Designing a minibinder for YtcD

The target is YtcD, a putative helix-turn-helix transcriptional regulator from Actinomycetes, and the sequence used may cover only one domain of it.

Target sequence: MLLALEPGTWRFSELRRRIEGITQKMLTQTLRGLERDGIVTRRVYPTVPATVEYTLTPLGRSLCEAVAVLRGWAYTHIGEIATARADYDDKTESGRDRR

Starting binder, 94 residues: NKKKKKKDDDEDDEDDEEWDEFLENPEDMKEFMKFMKKQAKEMDPPDGRIFTSMFKAFQKIYKSGGPSDPLYRAYLRHLMLLLILYIIIYKFNQ

The predicted pose of the binder on its target:
Amino acid sequence: MLLALEPGTWRFSELRRRIEGITQKMLTQTLRGLERDGIVTRRVYPTVPATVEYTLTPLGRSLCEAVAVLRGWAYTHIGEIATARADYDDKTESGRDRR
Amino acid sequence: NKKKKKKDDDEDDEDDEEWDEFLENPEDMKEFMKFMKKQAKEMDPPDGRIFTSMFKAFQKIYKSGGPSDPLYRAYLRHLMLLLILYIIIYKFNQ
Repeated sequence: MLLALEPGTWRFSELRRRIEGITQKMLTQTLRGLERDGIVTRRVYPTVPATVEYTLTPLGRSLCEAVAVLRGWAYTHIGEIATARADYDDKTESGRDRR
Repeated sequence: NKKKKKKDDDEDDEDDEEWDEFLENPEDMKEFMKFMKKQAKEMDPPDGRIFTSMFKAFQKIYKSGGPSDPLYRAYLRHLMLLLILYIIIYKFNQ
């Protein structure tokens, strides 16, 4: 996976802007939950208005790598899954017995 | 209780609500469900299928546990975090 989660530091306003439709409440609660779980650290800079940044911890990078592995699996196997679904949908009801 | 913190008007985020209160508020959950459905629909098929599977698991647990079971609340909280983290990874890898 090329650029899964490389930089590790984001501004709150940048996240809100890039994730169209996310409410401030949803984003705030998520980032504070991630902070509480030790997945990110939060830093406030004394600009006007204040700048809030979130940075991945080593634990957070580990989690993002697990997500990248899951994404990679899906991309590798999406064709196989599509084939299996088509085969299932084409089969008659052989072997199914409810009564 | 721990020492309380006052709201900081000079920050970009609001932090006067907890996930527990969010999970118990039907209007917040309605908005959350709507947002998640939109994200699942807009993701490219490989990511959209993974995301939808996680979101369906969330919905099932939410309906099964109601608001008062501490274990289901913990699962719901972490699934909500994971769902939004997935969206972040997806958007920043574009």

The site is mostly helical. It includes the target's Trp10 on a strand, a loop from Ile19 to Thr23, and the helical stretches Lys25 to Asp37 and Leu63 to Arg85. All structures and binding outcomes here are computed predictions, and none comes from an assay. Each candidate is made from, and compared with, the best design so far, called the parent sequence. Swaps and helix numbers always refer to the binder.

1. Problem: Do D10E, E11R, F22K and F35M reduce binding to the target? Solution: Yes, predicted binding falls, so the parent sequence stays. Reversing the charge at binder position 11 removes a salt bridge to the target's Arg42. Lys22 only grazes the target's Lys25, where phenylalanine packed against it and Met26. Glu10 lets go of the target's Ala50, and Met35 no longer reaches its Ile19. Any of these losses could contribute.

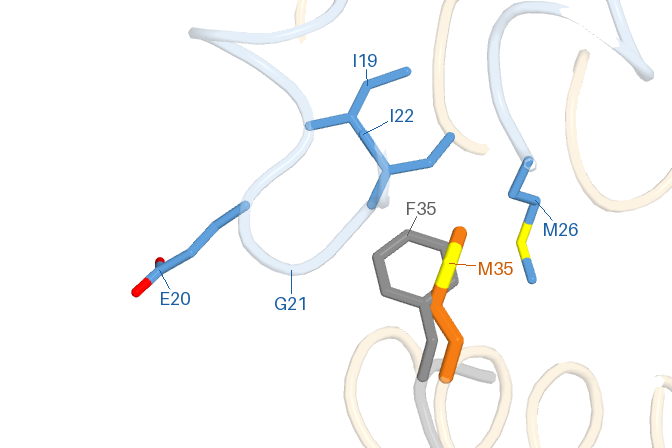
F35M beside target Ile19, Gly21, Ile22 and Met26, with the old side chain gray, the new one orange and target residues blue. Only one of the repeated predictions is pictured each time, with dashes for its possible hydrogen bonds; only those that persist from model to model count as bonds in the text.

2. Problem: State how D10N and I50R alter the interaction with the target. Solution: The modelled interaction is diminished, and both swaps are dropped. The binder's Ile50, in helix 4, rests on the target's Leu70 and Ala74, whereas arginine finds no lasting contact. A charged side chain probably suits this nonpolar patch poorly, though Asn10 also loosens contact with the target's Ala50.

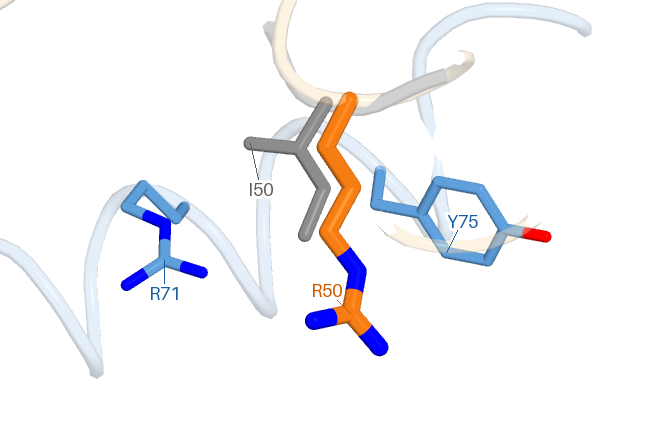
I50R near target Arg71 and Tyr75, with the old binder laid onto the new pose.

3. Problem: Judge the R49Y, I89T candidate: does binding drop? Solution: No, predicted binding holds about steady, and the parent sequence remains. Tyr49 removes a positive charge beside the target's Arg85, hydrogen-bonds to that residue and packs against its Ile78 and Ile81. In helix 5, the smaller, polar Thr89 gives up isoleucine's packing on the target's Cys64 and Val67. A gain and a loss may be cancelling.

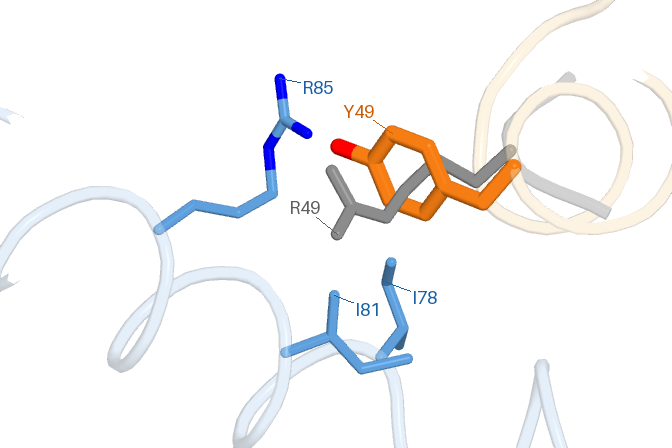
R49Y with target Ile78, Ile81 and Arg85.

4. Problem: Would you expect D15L, P46A, I89L and F92M to help this binder engage the target? Solution: Yes, they are predicted to help, and this becomes the parent sequence. Leu89 keeps the target's Cys64 and Val67 and adds its Trp10. Met92 retains phenylalanine's partners, the target's Trp10, Glu14, Leu15 and Arg18, while Ala46 still sits on its Ala74 and Tyr75. The binder's Leu15 trades a salt bridge to the target's Arg32 for packing along Arg32 and Arg36. The pose also shifts, so no single swap can take the credit.

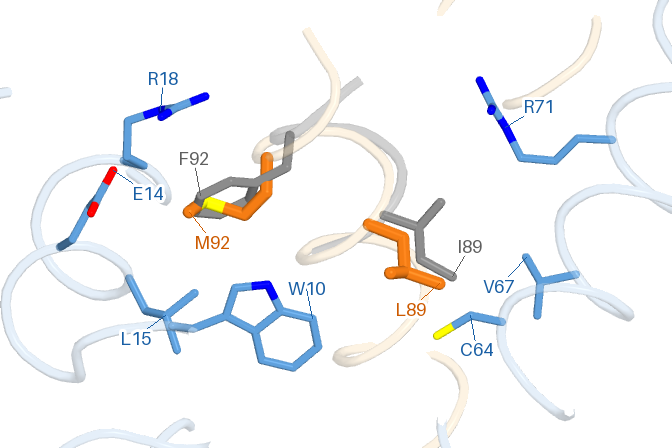
F92M and I89L among target Trp10, Glu14, Leu15, Arg18, Cys64 and Val67.

5. Problem: How's binding affected by D28W and L89Y? Solution: Very negatively in the prediction, so neither is kept. Trp28, in helix 3, forfeits aspartate's salt bridge to the target's Lys25 and merely brushes its Met26. Tyr89 leaves the target's Trp10 and Cys64 and lies against Val67, Ala68 and Arg71, suggesting that the ring is too large for leucine's place.

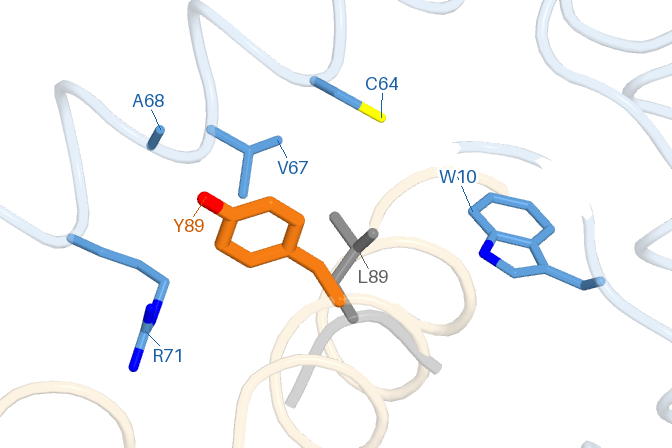
L89Y with target Trp10, Cys64, Val67, Ala68 and Arg71.

6. Problem: Would F35L and L85F help or hurt the interaction? Solution: They help in the model, and both enter the parent sequence. Leu35 keeps the target's Gly21, Ile22 and Met26 but loses Ile19. In helix 5, where Leu85 packed only against the target's Leu63, Phe85 also reaches Trp10, Leu34 and Ile39. Better filling of this hydrophobic pocket is a plausible reason, although the swaps arrive together.

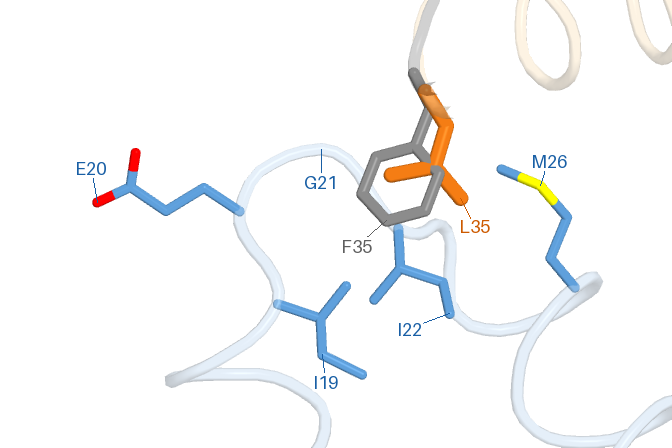
F35L against target Ile19, Gly21, Ile22 and Met26.

7. Problem: Do D44M, I84K, Y86K and N93V reduce binding? Solution: Yes, predicted binding falls steeply, and all are discarded. The candidate has no reliable placement, so its contacts cannot be read. In the parent sequence, Asp44 hydrogen-bonds to the target's Tyr75, Ile84 packs on its Thr30 and Tyr86 on its Val67 and Arg71, while Asn93 has no regular partner. Putting lysines into the packing face of helix 5 may be the main cost.

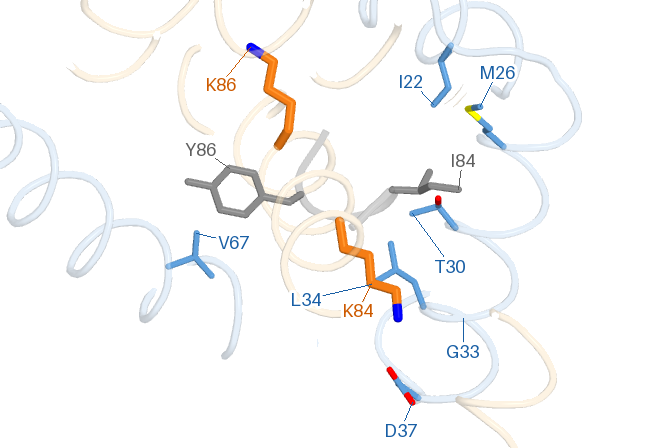
I84K and Y86K, with target Ile22, Met26, Thr30, Leu34 and Val67.

8. Problem: State how D12Y and E31M alter the interaction. Solution: The computed interaction is essentially unaltered, and the parent sequence stands. Tyr12 loses aspartate's packing and backbone hydrogen bond with the target's Arg36. Met31, like the glutamate before it, only skims the target's Thr23 and Met26. That Arg36 contact seems dispensable here.

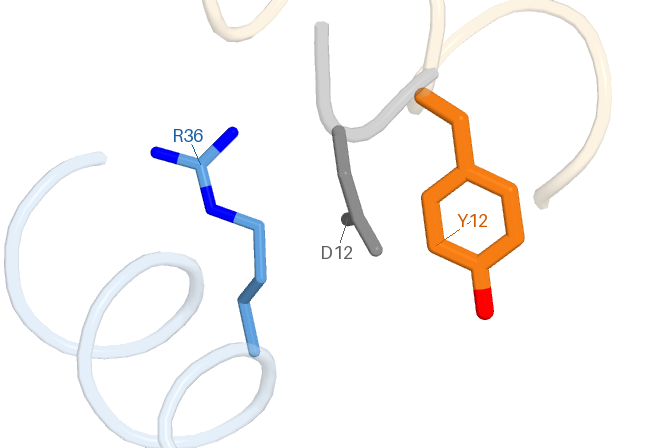
D12Y near target Arg36.

9. Problem: Judge the L35S, M92L candidate: does binding drop? Solution: Yes, it drops sharply in the prediction, and the swaps are set aside. Ser35 hydrogen-bonds to the backbone of the target's Gly21 but surrenders leucine's packing there and on Ile22 and Met26. Leu92 holds the target's Trp10 and Leu15 but misses Glu14 and Arg18, which the longer methionine reached. The new hydrogen bond apparently cannot repay the lost packing.

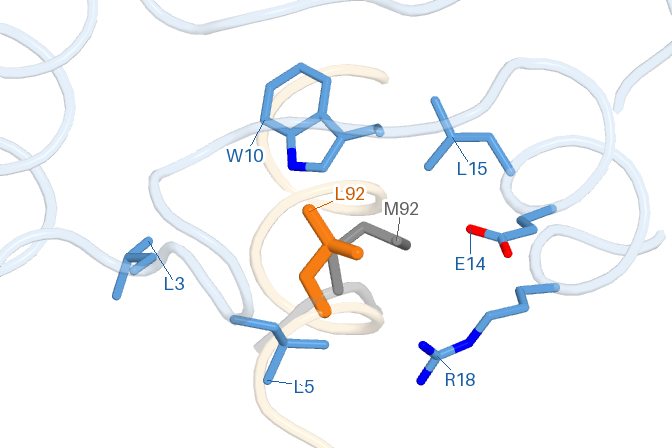
M92L with target Trp10, Glu14, Leu15 and Arg18.

10. Problem: Would you expect F32L and L81Q to help this binder engage the target? Solution: Yes, they should help according to the model, and both are carried forward. Leu32 keeps phenylalanine's contact with the target's Met26, and Gln81 stays on its Gly33 but leaves Leu34. Elsewhere, the binder's Leu15 gains packing and a backbone hydrogen bond with the target's Gln29, while other contacts disappear. The contacts do not clearly explain the improvement.

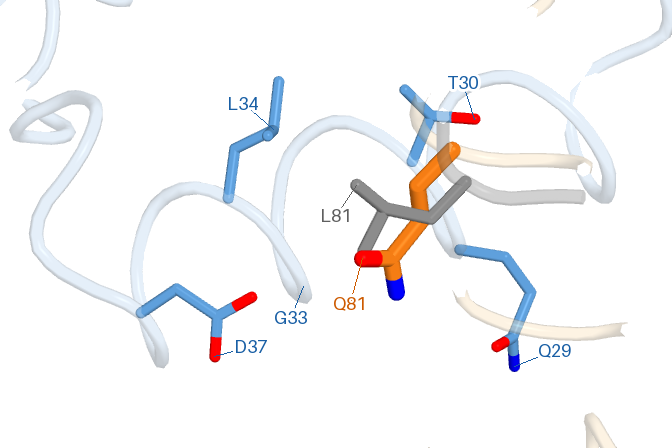
L81Q near target Gln29, Thr30, Gly33 and Leu34.

11. Problem: How's binding affected by D47A and Q81H? Solution: Predicted binding suffers badly, so the parent sequence is retained. Asp47, in helix 4, forms a salt bridge with the target's Arg71 and a hydrogen bond with its Tyr75, and alanine can make neither. His81 moves from the target's Gly33 to pack on Thr30 and hydrogen-bond to the Gln29 backbone. Losing the aspartate is a likely cause, though it is not tested alone.

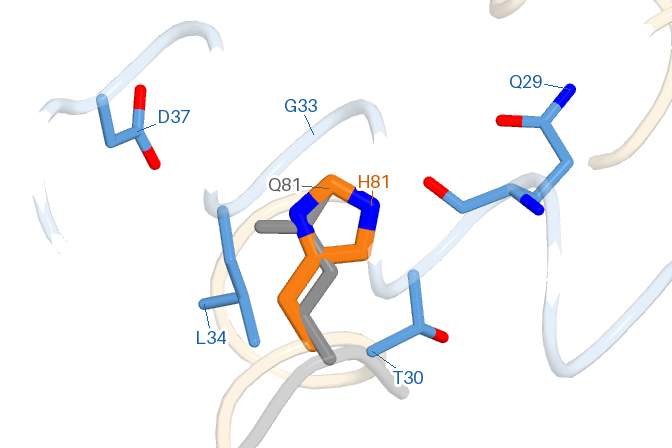
Q81H near target Gln29, Thr30 and Gly33.

12. Problem: Would E18I and M80E help or hurt? Solution: They hurt considerably in the model and are rejected. Binder position 18 hardly touches the target's Gln29 with either side chain. Glu80 gains a hydrogen bond to the target's Thr30, where methionine made only light contact, but the binder's Leu15 loses Gln29 and its Ile84 loses the target's Met26. A charge beside the helix 5 packing face may disturb the fit.

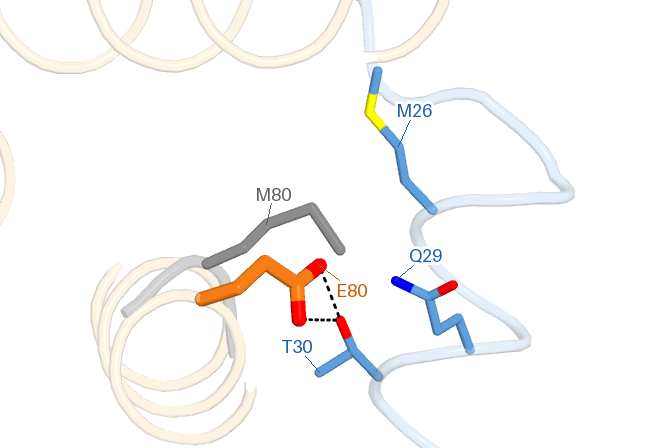
M80E with target Met26, Gln29 and Thr30.

13. Problem: Do F22M and E31F reduce binding? Solution: Yes, the predicted reduction is large, and the parent sequence stays. Phe22, in helix 2, covers the target's Lys25 and Met26, while methionine only brushes its Gln29. The binder's Asp28 also loses its salt bridge to Lys25. Phe31 adds packing on the target's Thr23 and Met26, seemingly too little to compensate.

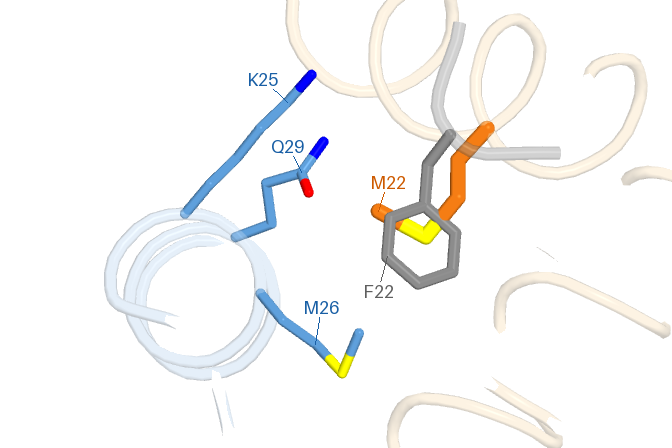
F22M beside target Lys25, Met26 and Gln29.

14. Problem: State how L35F and A46P alter the interaction. Solution: They leave the modelled interaction about the same and are not adopted. Both restore starting residues. Phe35 adds the target's Ile19 and Met26 to its contacts, and Pro46 adds Ile78, while the binder's Phe22 loses Met26. The tie suggests that the earlier improvements owed more to the swaps accompanying F35L and P46A.

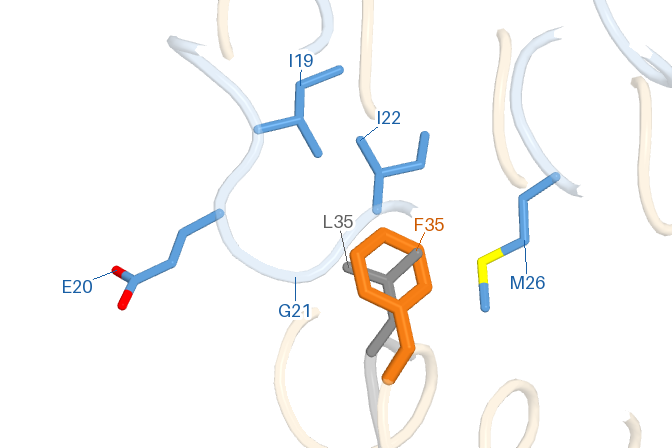
L35F against target Ile19, Gly21, Ile22 and Met26.

15. Problem: Judge the R49F, K60S candidate: does binding drop? Solution: No, predicted binding climbs, and this becomes the parent sequence. Phe49 replaces a positive charge next to the target's Arg85 with a ring that packs on its Ile78 and Ile81, as tyrosine did in candidate 3. Binder position 60 has no stable target contact before or after, so R49F is the likelier contributor, though it is not isolated.

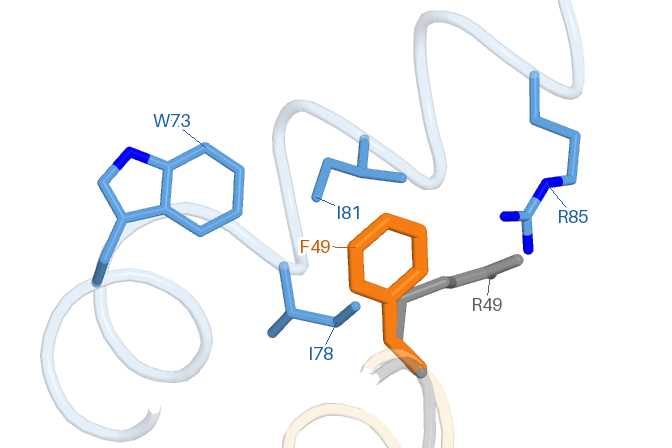
R49F with target Ile78, Ile81 and Arg85.

16. Problem: Would you expect A46F and F49W to help this binder engage the target? Solution: No, they are expected to hinder it, and neither is kept. Trp49 adds the target's Trp73 to Ile78 and Ile81, while Phe46 trades the target's Ala74 for Ile78. The binder's neighboring Asp44 loses its hydrogen bond and packing with the target's Tyr75. Together, the larger rings may crowd this end of helix 4.

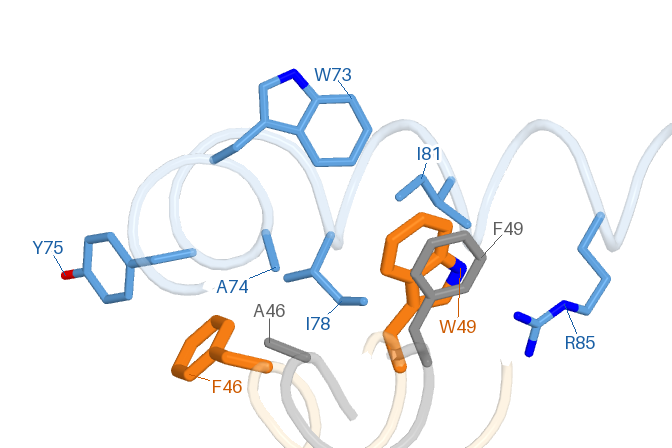
F49W and A46F among target Trp73, Ala74, Tyr75, Ile78 and Ile81.

17. Problem: How's binding affected by W19L, M80F, Y86N and I87L? Solution: The predicted effect is strongly negative, so the parent sequence holds. The binder's Leu19 and Leu87 keep their predecessors' partners, the target's Gln29 and Ile19 respectively. Phe80 extends from the target's Gln29 onto Met26 and Thr30, but the binder's Leu15 loses Gln29. Asn86 abandons tyrosine's packing on the target's Val67 and Arg71, the most evident loss among the swapped residues.

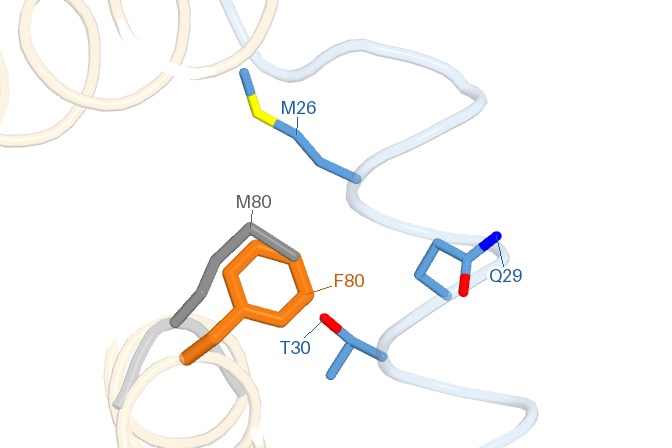
M80F with target Met26, Gln29 and Thr30.

18. Problem: Would D12E, D44E, R77H and M92Q help or hurt? Solution: They hurt in the prediction and are left out. The pose shifts, and Glu12 pairs with the target's Arg42 instead of Arg36. Glu44 loses aspartate's hydrogen bond to the target's Tyr75. Gln92 hydrogen-bonds to the target's Trp10 but gives up methionine's broad packing. His77 removes a like charge near the target's Arg36, which apparently does not offset these losses.

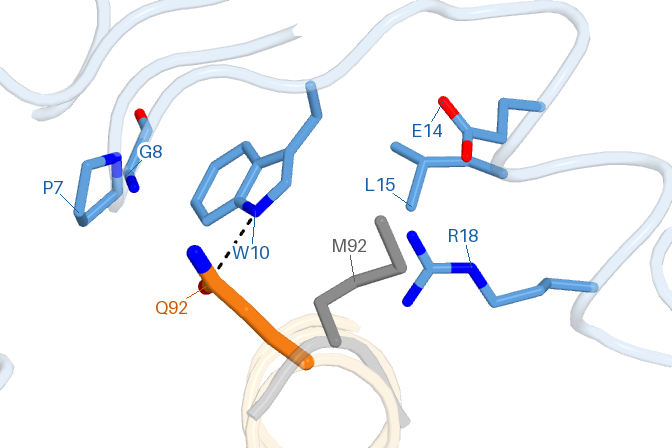
M92Q with target Trp10, Glu14, Leu15 and Arg18.

The best design is candidate 15, which carries D15L, F32L, F35L, P46A, R49F, K60S, L81Q, L85F, I89L and F92M. Its modelled interface is confident, and it is predicted to bind far better than the starting binder.

Final sequence: NKKKKKKDDDEDDELDEEWDEFLENPEDMKELMKLMKKQAKEMDPADGFIFTSMFKAFQSIYKSGGPSDPLYRAYLRHLMQLLIFYIILYKMNQ

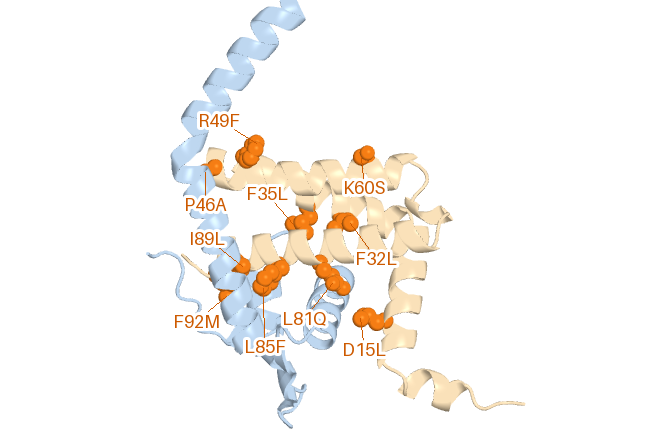
The whole final complex, with the target pale blue, the binder pale orange and side chains that differ from the start shown as orange spheres.

What this target wants is inferred from grouped swaps. The predictions favor a hydrophobic face on binder helix 5: Phe85, Ile88, a medium-sized Leu89 and a long Met92 around the target's Trp10, with Ile84 against its Thr30 and Tyr86 on its Val67 and Arg71. On helix 4, they favor a compact residue at 46, Phe49 against the target's Ile78 and Ile81, and a nonpolar Ile50. The target's Ile22 to Met26 region suits Phe22 and leucine or phenylalanine at binder position 35. Aspartates at 28, 44 and 47 complement the target's Lys25, Tyr75 and Arg71.

The predictions argue against charges at binder positions 50, 80, 84 and 86, a bulky ring at 89, and paired large rings at 46 and 49. They also discourage trading broad packing for a hydrogen bond at 35 or 92.